# Redesigning a three-helix minibinder against a periplasmic heavy metal sensor

The target is a bacterial periplasmic heavy metal sensor.

Target sequence: MTQVLELTELQTAAIFPELNRAEKDKAELQRQLAAEIRSLRQLIKEGPARDEEFESRVGRVRELRQKIQERDQAFENFLFSQLTSIQKARYIIFSLEFNRAIMERAQHLRQAGQKIK

Starting binder: DKDDYSFFADYALDIIKKNSESSALFLIRLMLSKLNQVKVEEDLDPETREFFKKQAKLAEKLAKRLEKKLS

Computed backbone of the complex, before any changes:
């Protein structure tokens, strides 16, 4: 389960403005990525398309995913500059546990859908 | 199944129980970020995509409530 993460008032004042910026930047990149994925799905389904068009679209998808990863890394680097060692550990455990919960729930829902309830 | 749809709500309530309001807000916003990423980056069937969309909406509501309490 989640560990207690006790941010001081000073930490909060430093972290939330950068969190707001990271969320804004990431949301824009995610909107672009979603649009590109939708376009790629349509091309696969309906278009006669040349190999170079698929390669171009795959390249843009990979670039956007990389940019999102880089923005996440930049936020984490900033966050770690503000956290104590125990807070960093708690953040890492929270992140790992929640990522696991997401993957387990996604797999559970896929299995339920495959059984055709 | 109602247990499926309550899972992340229970997770968020546990966060609120175990942390100060500002720390809970931070963690719930991180949770929202991860849920939004799954919606976009994973090749999900429509039912699973809708589930994560609803969970992200719930996380957003909880974050707004906490922001209001802190303002």
């Amino acid at each position: 389960m989640t560990q207690v993460l006790e941010l001081t008032e000073l930490q909060t004042a430093a972290i939330f403005p950068e969190l707001n910026r990271a969320e804004k930047d990431k949301a824009e990149l995610q909107r672009q990525l979603a649009a590109e994925i939708r376009s790629l799905r349509q091309l696969i389904k309906e278009g006669p398309a040349r190999d170079e068009e698929f390669e171009s679209r795959v390249g843009r998808v990979r670039e956007l995913r990389q940019k999102i990863q880089e923005r996440d890394q930049a936020f984490e680097n900033f966050l770690f500059s503000q956290l104590t060692s125990i807070q960093k550990a708690r953040y890492i455990i929270f992140s790992l546990e929640f990522n696991r919960a997401i993957m387990e729930r996604a797999q559970h829902l896929r299995q339920a859908g495959q059984k055709i309830k | 199944d109602k247990d499926d749809y309550s899972f992340f709500a229970d997770y968020a309530l546990d966060i609120i129980k175990k942390n100060s309001e500002s720390s809970a807000l931070f963690l719930i916003r991180l949770m929202l970020s991860k849920l939004n990423q799954v919606k976009v980056e994973e090749d999900l069937d429509p039912e699973t995509r809708e589930f994560f969309k609803k969970q992200a909406k719930l996380a957003e509501k909880l974050a707004k409530r906490l922001e209001k309490k802190l303002s």

Every structure and binding effect below is computed, not measured; plausible as they are, they remain predictions.

## 1. Four substitutions across three helices

The starting binder is the first template, and the variant carries Asp4→Leu + Ile15→Gln + Leu27→Glu + Thr48→Asn. In the template, Asp4 (helix 1) forms a salt bridge with the target's Arg105 and lies against Leu109. Ile15 (helix 1) packs on the target's Thr2 and Phe94, Leu27 (helix 2) on Leu5 and Phe94, and Thr48 (helix 3) on Ala106 and Leu109.

Basically, this combination pushes predicted binding sharply downward, and the template stays. Leu4 keeps only a packing contact with Arg105, Gln15 hardly reaches the target, and Glu27 loses Phe94. Asn48 holds its ground. The likely cost is polar or charged groups replacing greasy ones, plus a lost charge pair.

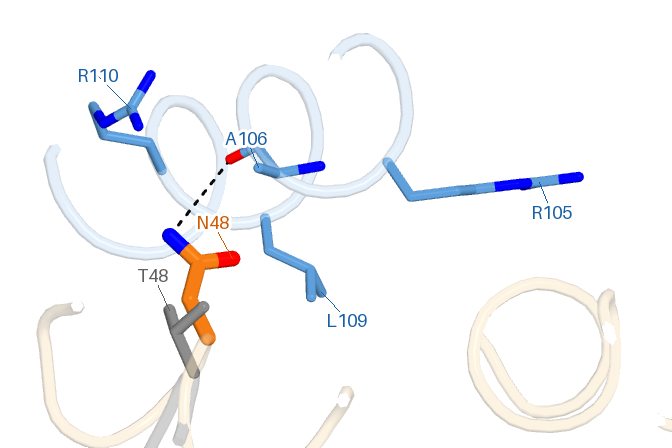
Thr48→Asn near target residues Arg105, Ala106, Leu109 and Arg110, with the old side chain gray, the new one orange and the target blue. Only one of the repeated predictions is pictured each time, with dashes for its possible hydrogen bonds; a bond that most other predictions lack is treated as absent in the text.

## 2. Two sites in helix 2, one in helix 1

The next variant is Asp14→Glu + Leu25→Lys + Gln37→Thr. Asp14 (helix 1) hydrogen-bonds to the target's Thr2, Leu25 (helix 2) packs on Phe16, and Gln37 (helix 2) only grazes Lys26 and Gln30.

If these substitutions go ahead, the template is predicted to be outperformed as a binder of the target. Glu14 makes no steady contact, and Lys25 still lies along Phe16. Thr37 now hydrogen-bonds to the target's Lys26 and Gln30, which may contribute to the gain, though no single change can claim it. All three are carried forward.

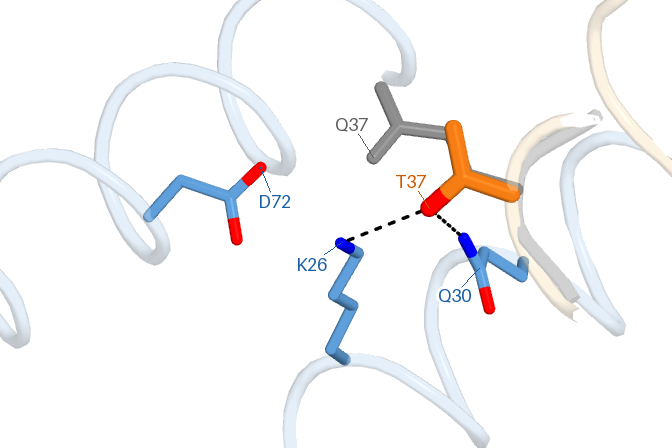
Gln37→Thr near target residues Lys26, Gln30 and Asp72.

## 3. Three changes along helix 2

Here the variant is Lys25→Leu + Leu27→Lys + Leu35→Met. In the new template, Lys25 packs on the target's Phe16, Leu27 on Val4, Leu5 and Phe94, and Leu35 on Phe98 and Ile102.

Of the two, the better predicted binder is the template, by a wide margin, so it stays. Leu25 keeps Phe16. Lys27 keeps Leu5 and Phe94 and hydrogen-bonds to the backbone of Gln3, but loses Val4; Met35 loses Ile102. A charged group at position 27, amid mostly nonpolar neighbors, is a plausible burden.

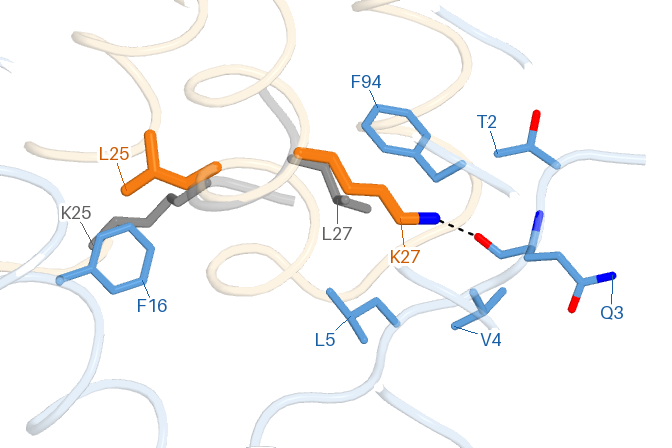
Leu27→Lys and Lys25→Leu near target residues Thr2, Gln3, Val4, Leu5, Phe16 and Phe94.

## 4. Aromatic, aliphatic and charged positions together

This variant combines Phe7→Leu + Phe26→His + Leu27→Lys + Arg29→His. Phe7 (helix 1) packs on the target's Phe98, Ala101, Ile102 and Arg105. Phe26 (helix 2) fills a greasy pocket formed by Leu5, Leu7, Ile15, Phe16, Leu19, Phe75, Leu79 and Tyr91. Leu27 covers Val4, Leu5 and Phe94, while Arg29 (helix 2) pairs with Glu23, hydrogen-bonds to Asn20 and packs on Phe16 and Leu19.

The variant should bind the target far less tightly than the template, according to the prediction, and is dropped. The model gives no trustworthy placement, so new contacts cannot be read. More polar side chains at 26 and 27 probably suit this nonpolar surface poorly.

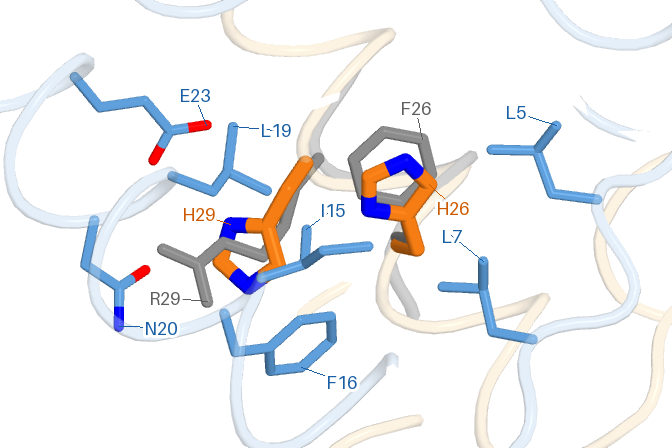
Phe26→His and Arg29→His near target residues Leu5, Leu7, Ile15, Phe16, Leu19, Asn20 and Glu23.

## 5. One hydroxyl and two distant sites

The variant is Phe7→Tyr + Leu62→Ile + Ser71→Ala. Phe7 packs on the target's Phe98, Ala101, Ile102 and Arg105; Leu62 (helix 3) and Ser71 (the C-terminal loop) touch nothing steadily.

The predicted verdict on the trio is strongly reduced binding, and the template stays. Tyr7 keeps only Arg105, while the binder's neighboring Phe8 takes over Phe98, Ala101 and Ile102. The added hydroxyl may be unwelcome beside nonpolar side chains, but the contacts do not fully account for so large a drop.

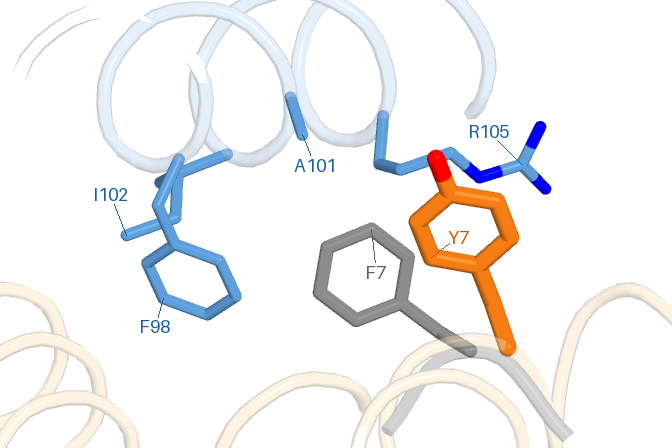
Phe7→Tyr near target residues Phe98, Ala101, Ile102 and Arg105.

## 6. A proline and a charge reversal in helix 2

Next comes Glu14→Ile + Leu27→Phe + Val40→Pro + Glu41→Lys. Glu14 has no steady contact. Leu27 packs on the target's Val4, Leu5 and Phe94, Val40 (helix 2) barely meets Gln30 and Ala34, and Glu41 (helix 2) hydrogen-bonds to Gln30 and packs on Leu33.

Due to these substitutions, the interaction is predicted to be severely undermined; the template stays. No reliable pose emerges, leaving the new contacts unknown. Proline fits poorly within a helix, so Val40→Pro may disturb the binder itself, though the other changes could share the blame.

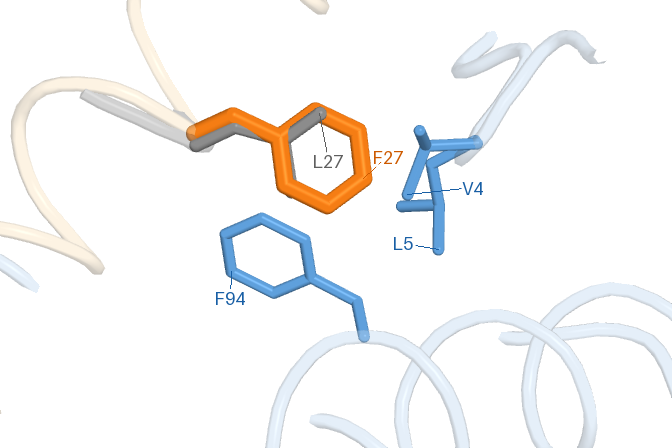
Leu27→Phe near target residues Val4, Leu5 and Phe94.

## 7. Trimming and recharging

The variant is Tyr11→Gln + Ser22→Asp + Val38→Ala. Tyr11 (helix 1) packs on the target's Phe98 and Ala101, Ser22 (start of helix 2) on Thr12, and Val38 (helix 2) on Ile102.

Basically, the trio pushes predicted binding steeply downward, and the template is kept. Gln11 hardly meets Met1 and Thr2, Ala38 loses Ile102, and Asp22 still touches Thr12. The lost nonpolar contact at 38 is one likely contributor; the substitutions cannot be separated here.

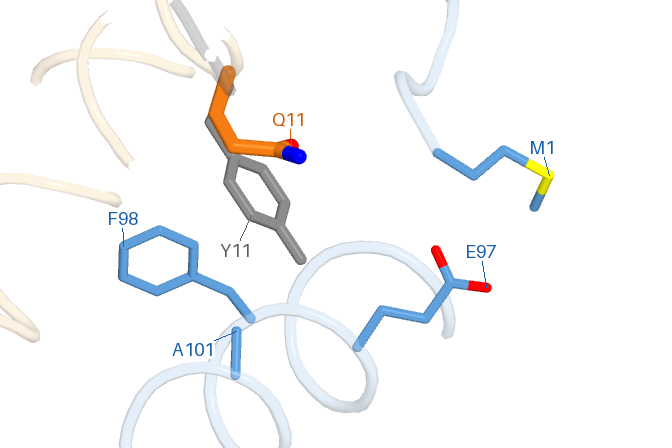
Tyr11→Gln near target residues Met1, Glu97, Phe98 and Ala101.

## 8. Bulk, charge and a lost ring

This variant carries Ser23→Tyr + Met31→Asp + Phe51→Ile. The side chain of Ser23 (helix 2) hydrogen-bonds to the backbone of the target's Leu5 and Leu7. Met31 (helix 2) packs on Phe94 and Phe98, and Phe51 (helix 3) on Arg105 and Leu109.

If these substitutions go ahead, the template will, by prediction, remain much the better binder of the target. The variant has no dependable pose. Aspartate facing two phenylalanines is a probable penalty, as is a large ring where a small serine sat.

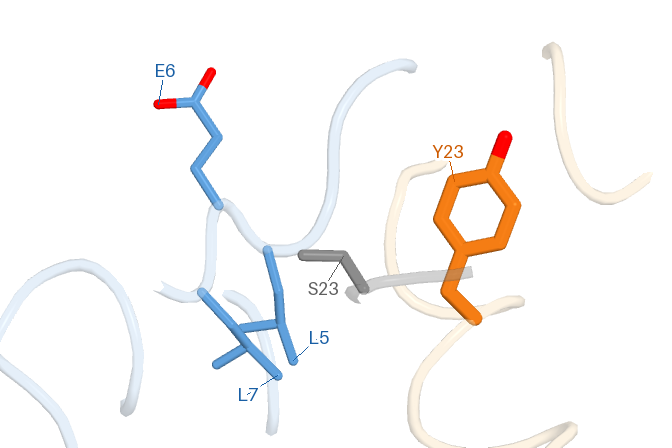
Ser23→Tyr, laid onto the earlier design's pose, near target residues Leu5, Glu6 and Leu7.

## 9. The N-terminus and the start of helix 2

The variant is Lys2→Leu + Asp3→Gly + Ser22→Lys + Lys25→Leu. Lys2 (helix 1) has no steady contact, and Asp3 beside it makes a backbone hydrogen bond to the target's Arg105. Ser22 packs on Thr12 and Lys25 on Phe16.

Of the two, the better predicted binder of the target is the variant. Lys22 keeps Thr12 and gains a salt bridge with the target's Glu9, an attraction of opposite charges that plausibly helps. Leu25 retains Phe16, Leu2 remains free of contact, and Gly3 barely meets Arg105. All four changes enter the template, alongside Glu14 and Thr37.

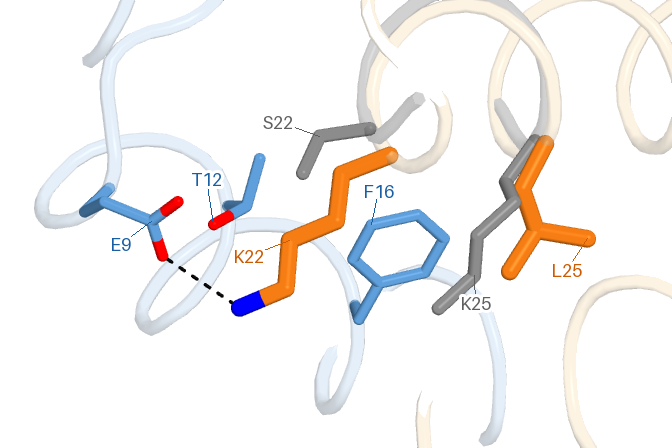
Ser22→Lys and Lys25→Leu near target residues Glu9, Thr12 and Phe16.

## 10. The first loop and the middle of helix 2

Now the variant is Asn19→Gln + Leu35→Ile + Asn36→Glu. The side chain of Asn19 (the loop after helix 1) hydrogen-bonds to the backbone of the target's Gln3 and Leu5. Leu35 packs on Phe98 and Ile102, and Asn36 (helix 2) only brushes Gln30.

The variant should bind the target much less tightly than the template, the model predicts, so the template stays. Gln19 keeps both bonds and adds Val4, whereas Ile35 loses Ile102. Leucine's shape may suit position 35 better, but these modest changes do not explain the size of the drop.

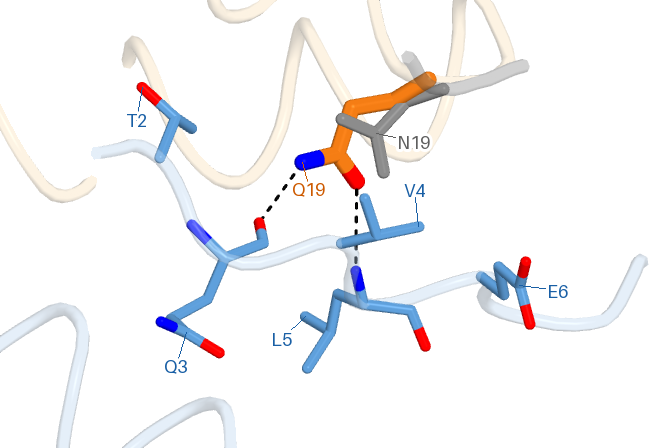
Asn19→Gln near target residues Thr2, Gln3, Val4, Leu5 and Glu6.

## 11. One change in each of three segments

The variant is Phe7→Tyr + Asn19→Gln + Leu30→Ile. Phe7 packs on the target's Phe98, Ala101, Ile102 and Arg105, Asn19 bonds to the backbone of Gln3 and Leu5, and Leu30 (helix 2) packs on Tyr91 and Phe94.

The predicted verdict is reduced binding, and the template holds. Tyr7 retains only Arg105, and Gln19 loses Gln3 but touches Val4. Ile30 keeps its partners and adds Phe75. The polar hydroxyl at position 7 is again a reasonable suspect, not a proven one.

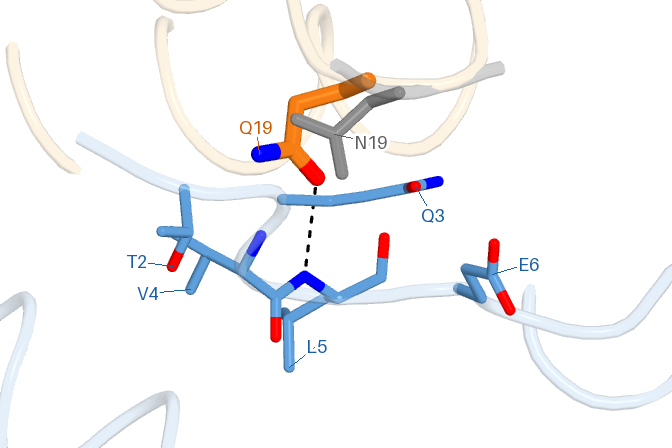
Asn19→Gln near target residues Thr2, Gln3, Val4, Leu5 and Glu6.

## 12. Reversing a charge

Here the variant is Asp1→Ser + Arg29→Asp + Leu35→Ala + Asn36→Leu. Asp1 touches nothing steadily and Asn36 barely meets the target's Gln30. Arg29 pairs with Glu23, bonds to Asn20 and packs on Phe16 and Leu19; Leu35 packs on Phe98 and Ile102.

Due to these substitutions, the interaction is predicted to be badly undermined, and the template stays. No firm pose survives. Asp29 would bring a negative charge toward the target's own Glu23, so repulsion is a likely part of the cost.

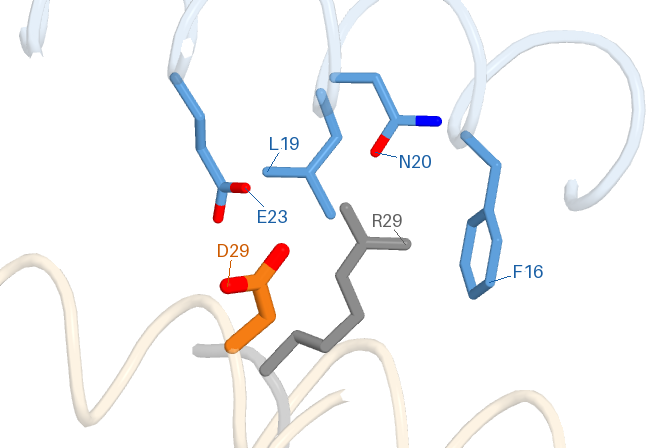
Arg29→Asp near target residues Phe16, Leu19, Asn20 and Glu23.

## 13. Two prolines and a methionine

The variant is Tyr5→Pro + Tyr11→Met + Glu21→Pro. Tyr5 (helix 1) and Glu21 (helix 2) have no steady contacts; Tyr11 packs on the target's Phe98 and Ala101.

Basically, the set pushes predicted binding downward, leaving the template in place. Met11 keeps Phe98 but loses Ala101, and the binder's Phe7 loses Phe98 and Ile102. The prolines touch nothing, yet could disturb the helices that position those side chains.

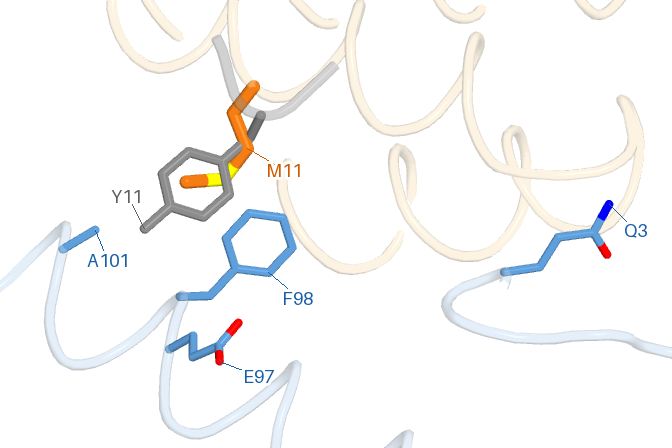
Tyr11→Met near target residues Gln3, Glu97, Phe98 and Ala101.

## 14. Charge, ring and hydrogen bonds

This variant carries Asp4→Asn + Thr37→Gln + Phe51→Ser + Ser71→Ala. Asp4 forms a salt bridge with the target's Arg105, Thr37 hydrogen-bonds to Lys26 and Gln30, Phe51 packs on Arg105 and Leu109, and Ser71 is free.

If these substitutions go ahead, the template is expected to remain the better binder of the target. Asn4 has only a backbone hydrogen bond to Arg105, Gln37 loses its steady bonds, and Ser51 scarcely reaches Leu109. The lost charge pair and aromatic ring both plausibly matter.

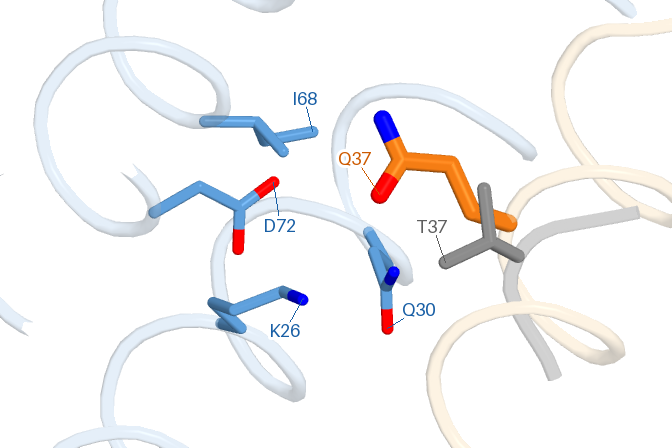
Thr37→Gln near target residues Lys26, Gln30, Ile68 and Asp72.

## 15. Emptying a pocket

The variant is Glu14→Arg + Phe26→Gly + Leu27→Val. Glu14 barely meets the target's Gln3. Phe26 fills the pocket lined by Leu5, Leu7, Ile15, Phe16, Leu19, Phe75, Leu79 and Tyr91, and Leu27 packs on Leu5 and Phe94.

Of the two, the better predicted binder is, by far, the template, which stays. The modelled pose shifts. Gly26 has no side chain to fill the pocket, the likeliest weakness, while Val27 exchanges Phe94 for Leu7. Arg14 gains Val4.

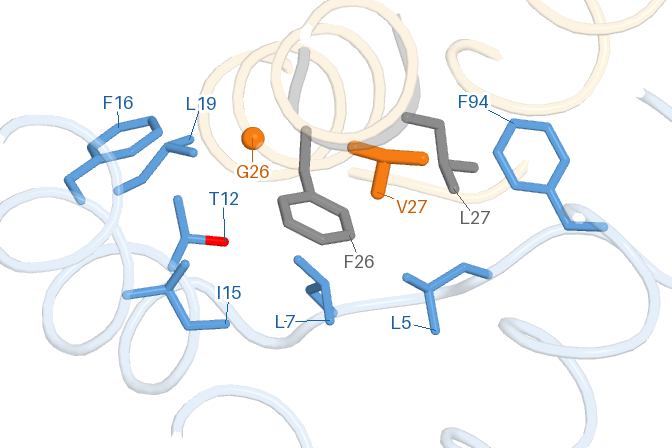
Phe26→Gly and Leu27→Val near target residues Leu5, Leu7, Thr12, Ile15, Phe16, Leu19 and Phe94.

## 16. Larger rings and a histidine

Next is Lys18→Ile + Leu25→Phe + Arg29→His + Phe51→Trp. Lys18 (helix 1) packs on the target's Val4, Leu25 on Phe16, and Phe51 on Arg105 and Leu109. Arg29 pairs with Glu23, bonds to Asn20 and packs on Phe16 and Leu19.

The variant should bind the target far less tightly than the template, by prediction, and is set aside. Ile18, Phe25 and Trp51 keep their partners. His29 still bonds to Glu23 but loses Asn20 and Phe16, probably because it is shorter and less reliably charged than arginine.

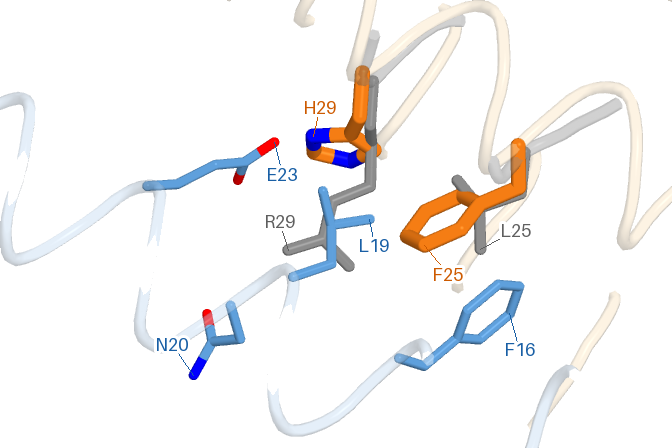
Arg29→His and Leu25→Phe near target residues Phe16, Leu19, Asn20 and Glu23.

## 17. Smaller side chains

The variant is Phe7→Ala + Tyr11→Ile + Asp43→Gly. Phe7 packs on the target's Phe98, Ala101, Ile102 and Arg105, Tyr11 on Phe98 and Ala101, and Asp43 (the loop after helix 2) forms a salt bridge with Arg41.

The predicted verdict is reduced binding, so the template stays. Ala7 barely meets Arg105, Ile11 swaps Ala101 for Met1, and Gly43 has no contact. Lost bulk at 7 and lost charge at 43 are both credible causes.

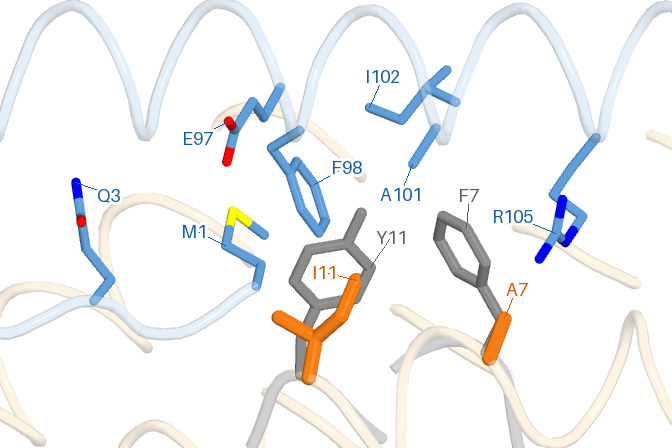
Tyr11→Ile and Phe7→Ala near target residues Met1, Gln3, Glu97, Phe98, Ala101, Ile102 and Arg105.

## 18. Conservative swaps around helix 1

The variant is Tyr11→Gln + Ile15→Val + Asn19→Gln + Glu60→Lys. Tyr11 packs on the target's Phe98 and Ala101, Ile15 on Phe94, and Asn19 bonds to the backbone of Gln3 and Leu5. Glu60 (helix 3) is free.

Due to these substitutions, the interaction is predicted to be essentially undisturbed, and the template is retained. Gln11 keeps Phe98, Val15 keeps Phe94, and Gln19 keeps both bonds while adding Val4. Preserving most of these contacts likely explains the tie.

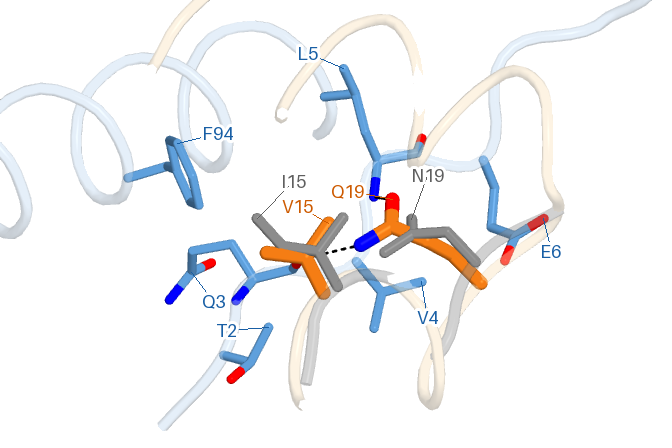
Asn19→Gln and Ile15→Val near target residues Thr2, Gln3, Val4, Leu5, Glu6 and Phe94.

## The resulting design

The best design is the variant from section 9, predicted to bind better than the starting binder. It differs by Lys2→Leu + Asp3→Gly + Asp14→Glu + Ser22→Lys + Gln37→Thr.

Final binder: DLGDYSFFADYALEIIKKNSEKSALFLIRLMLSKLNTVKVEEDLDPETREFFKKQAKLAEKLAKRLEKKLS

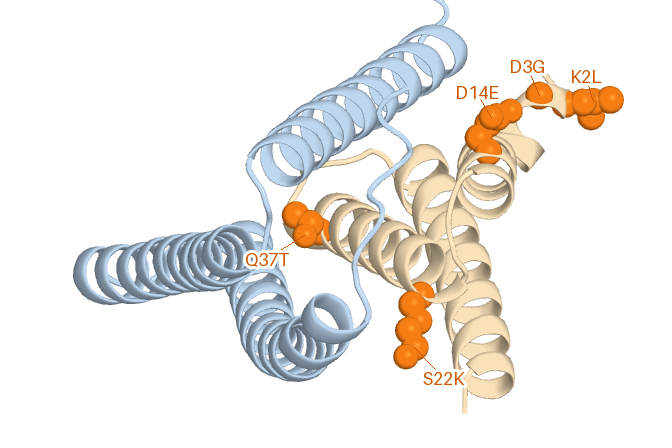
The whole final complex, with the target pale blue, the binder pale orange and the side chains that differ from the start shown as orange spheres.

## What this target wants from a binder

The predictions favor a greasy helix 2 framed by well-placed charges. Phe26 should stay large and aromatic to fill its pocket, and Leu27 and Leu35 should stay leucine: every replacement tried at these three sites belongs to a much weaker variant, though always with companions. Phe7 follows the same pattern, with leucine, tyrosine and alanine all in losing sets.

Charges pay where the target offers a partner. Arg29 suits Glu23, Lys22 suits Glu9, and Asp4 and Asp43 suit Arg105 and Arg41. Thr37 appears favorable beside Lys26 and Gln30, but its effect is never isolated.

Some positions are forgiving. Glutamine at 11 and 19 and valine at 15 are tolerated together, and position 25 accepts leucine or lysine.

The predictions advise against charges facing the target's Phe94 and Phe98, an acidic residue opposite Glu23, and an empty Phe26 pocket. Prolines within the helices also look risky, though only combined variants speak to that.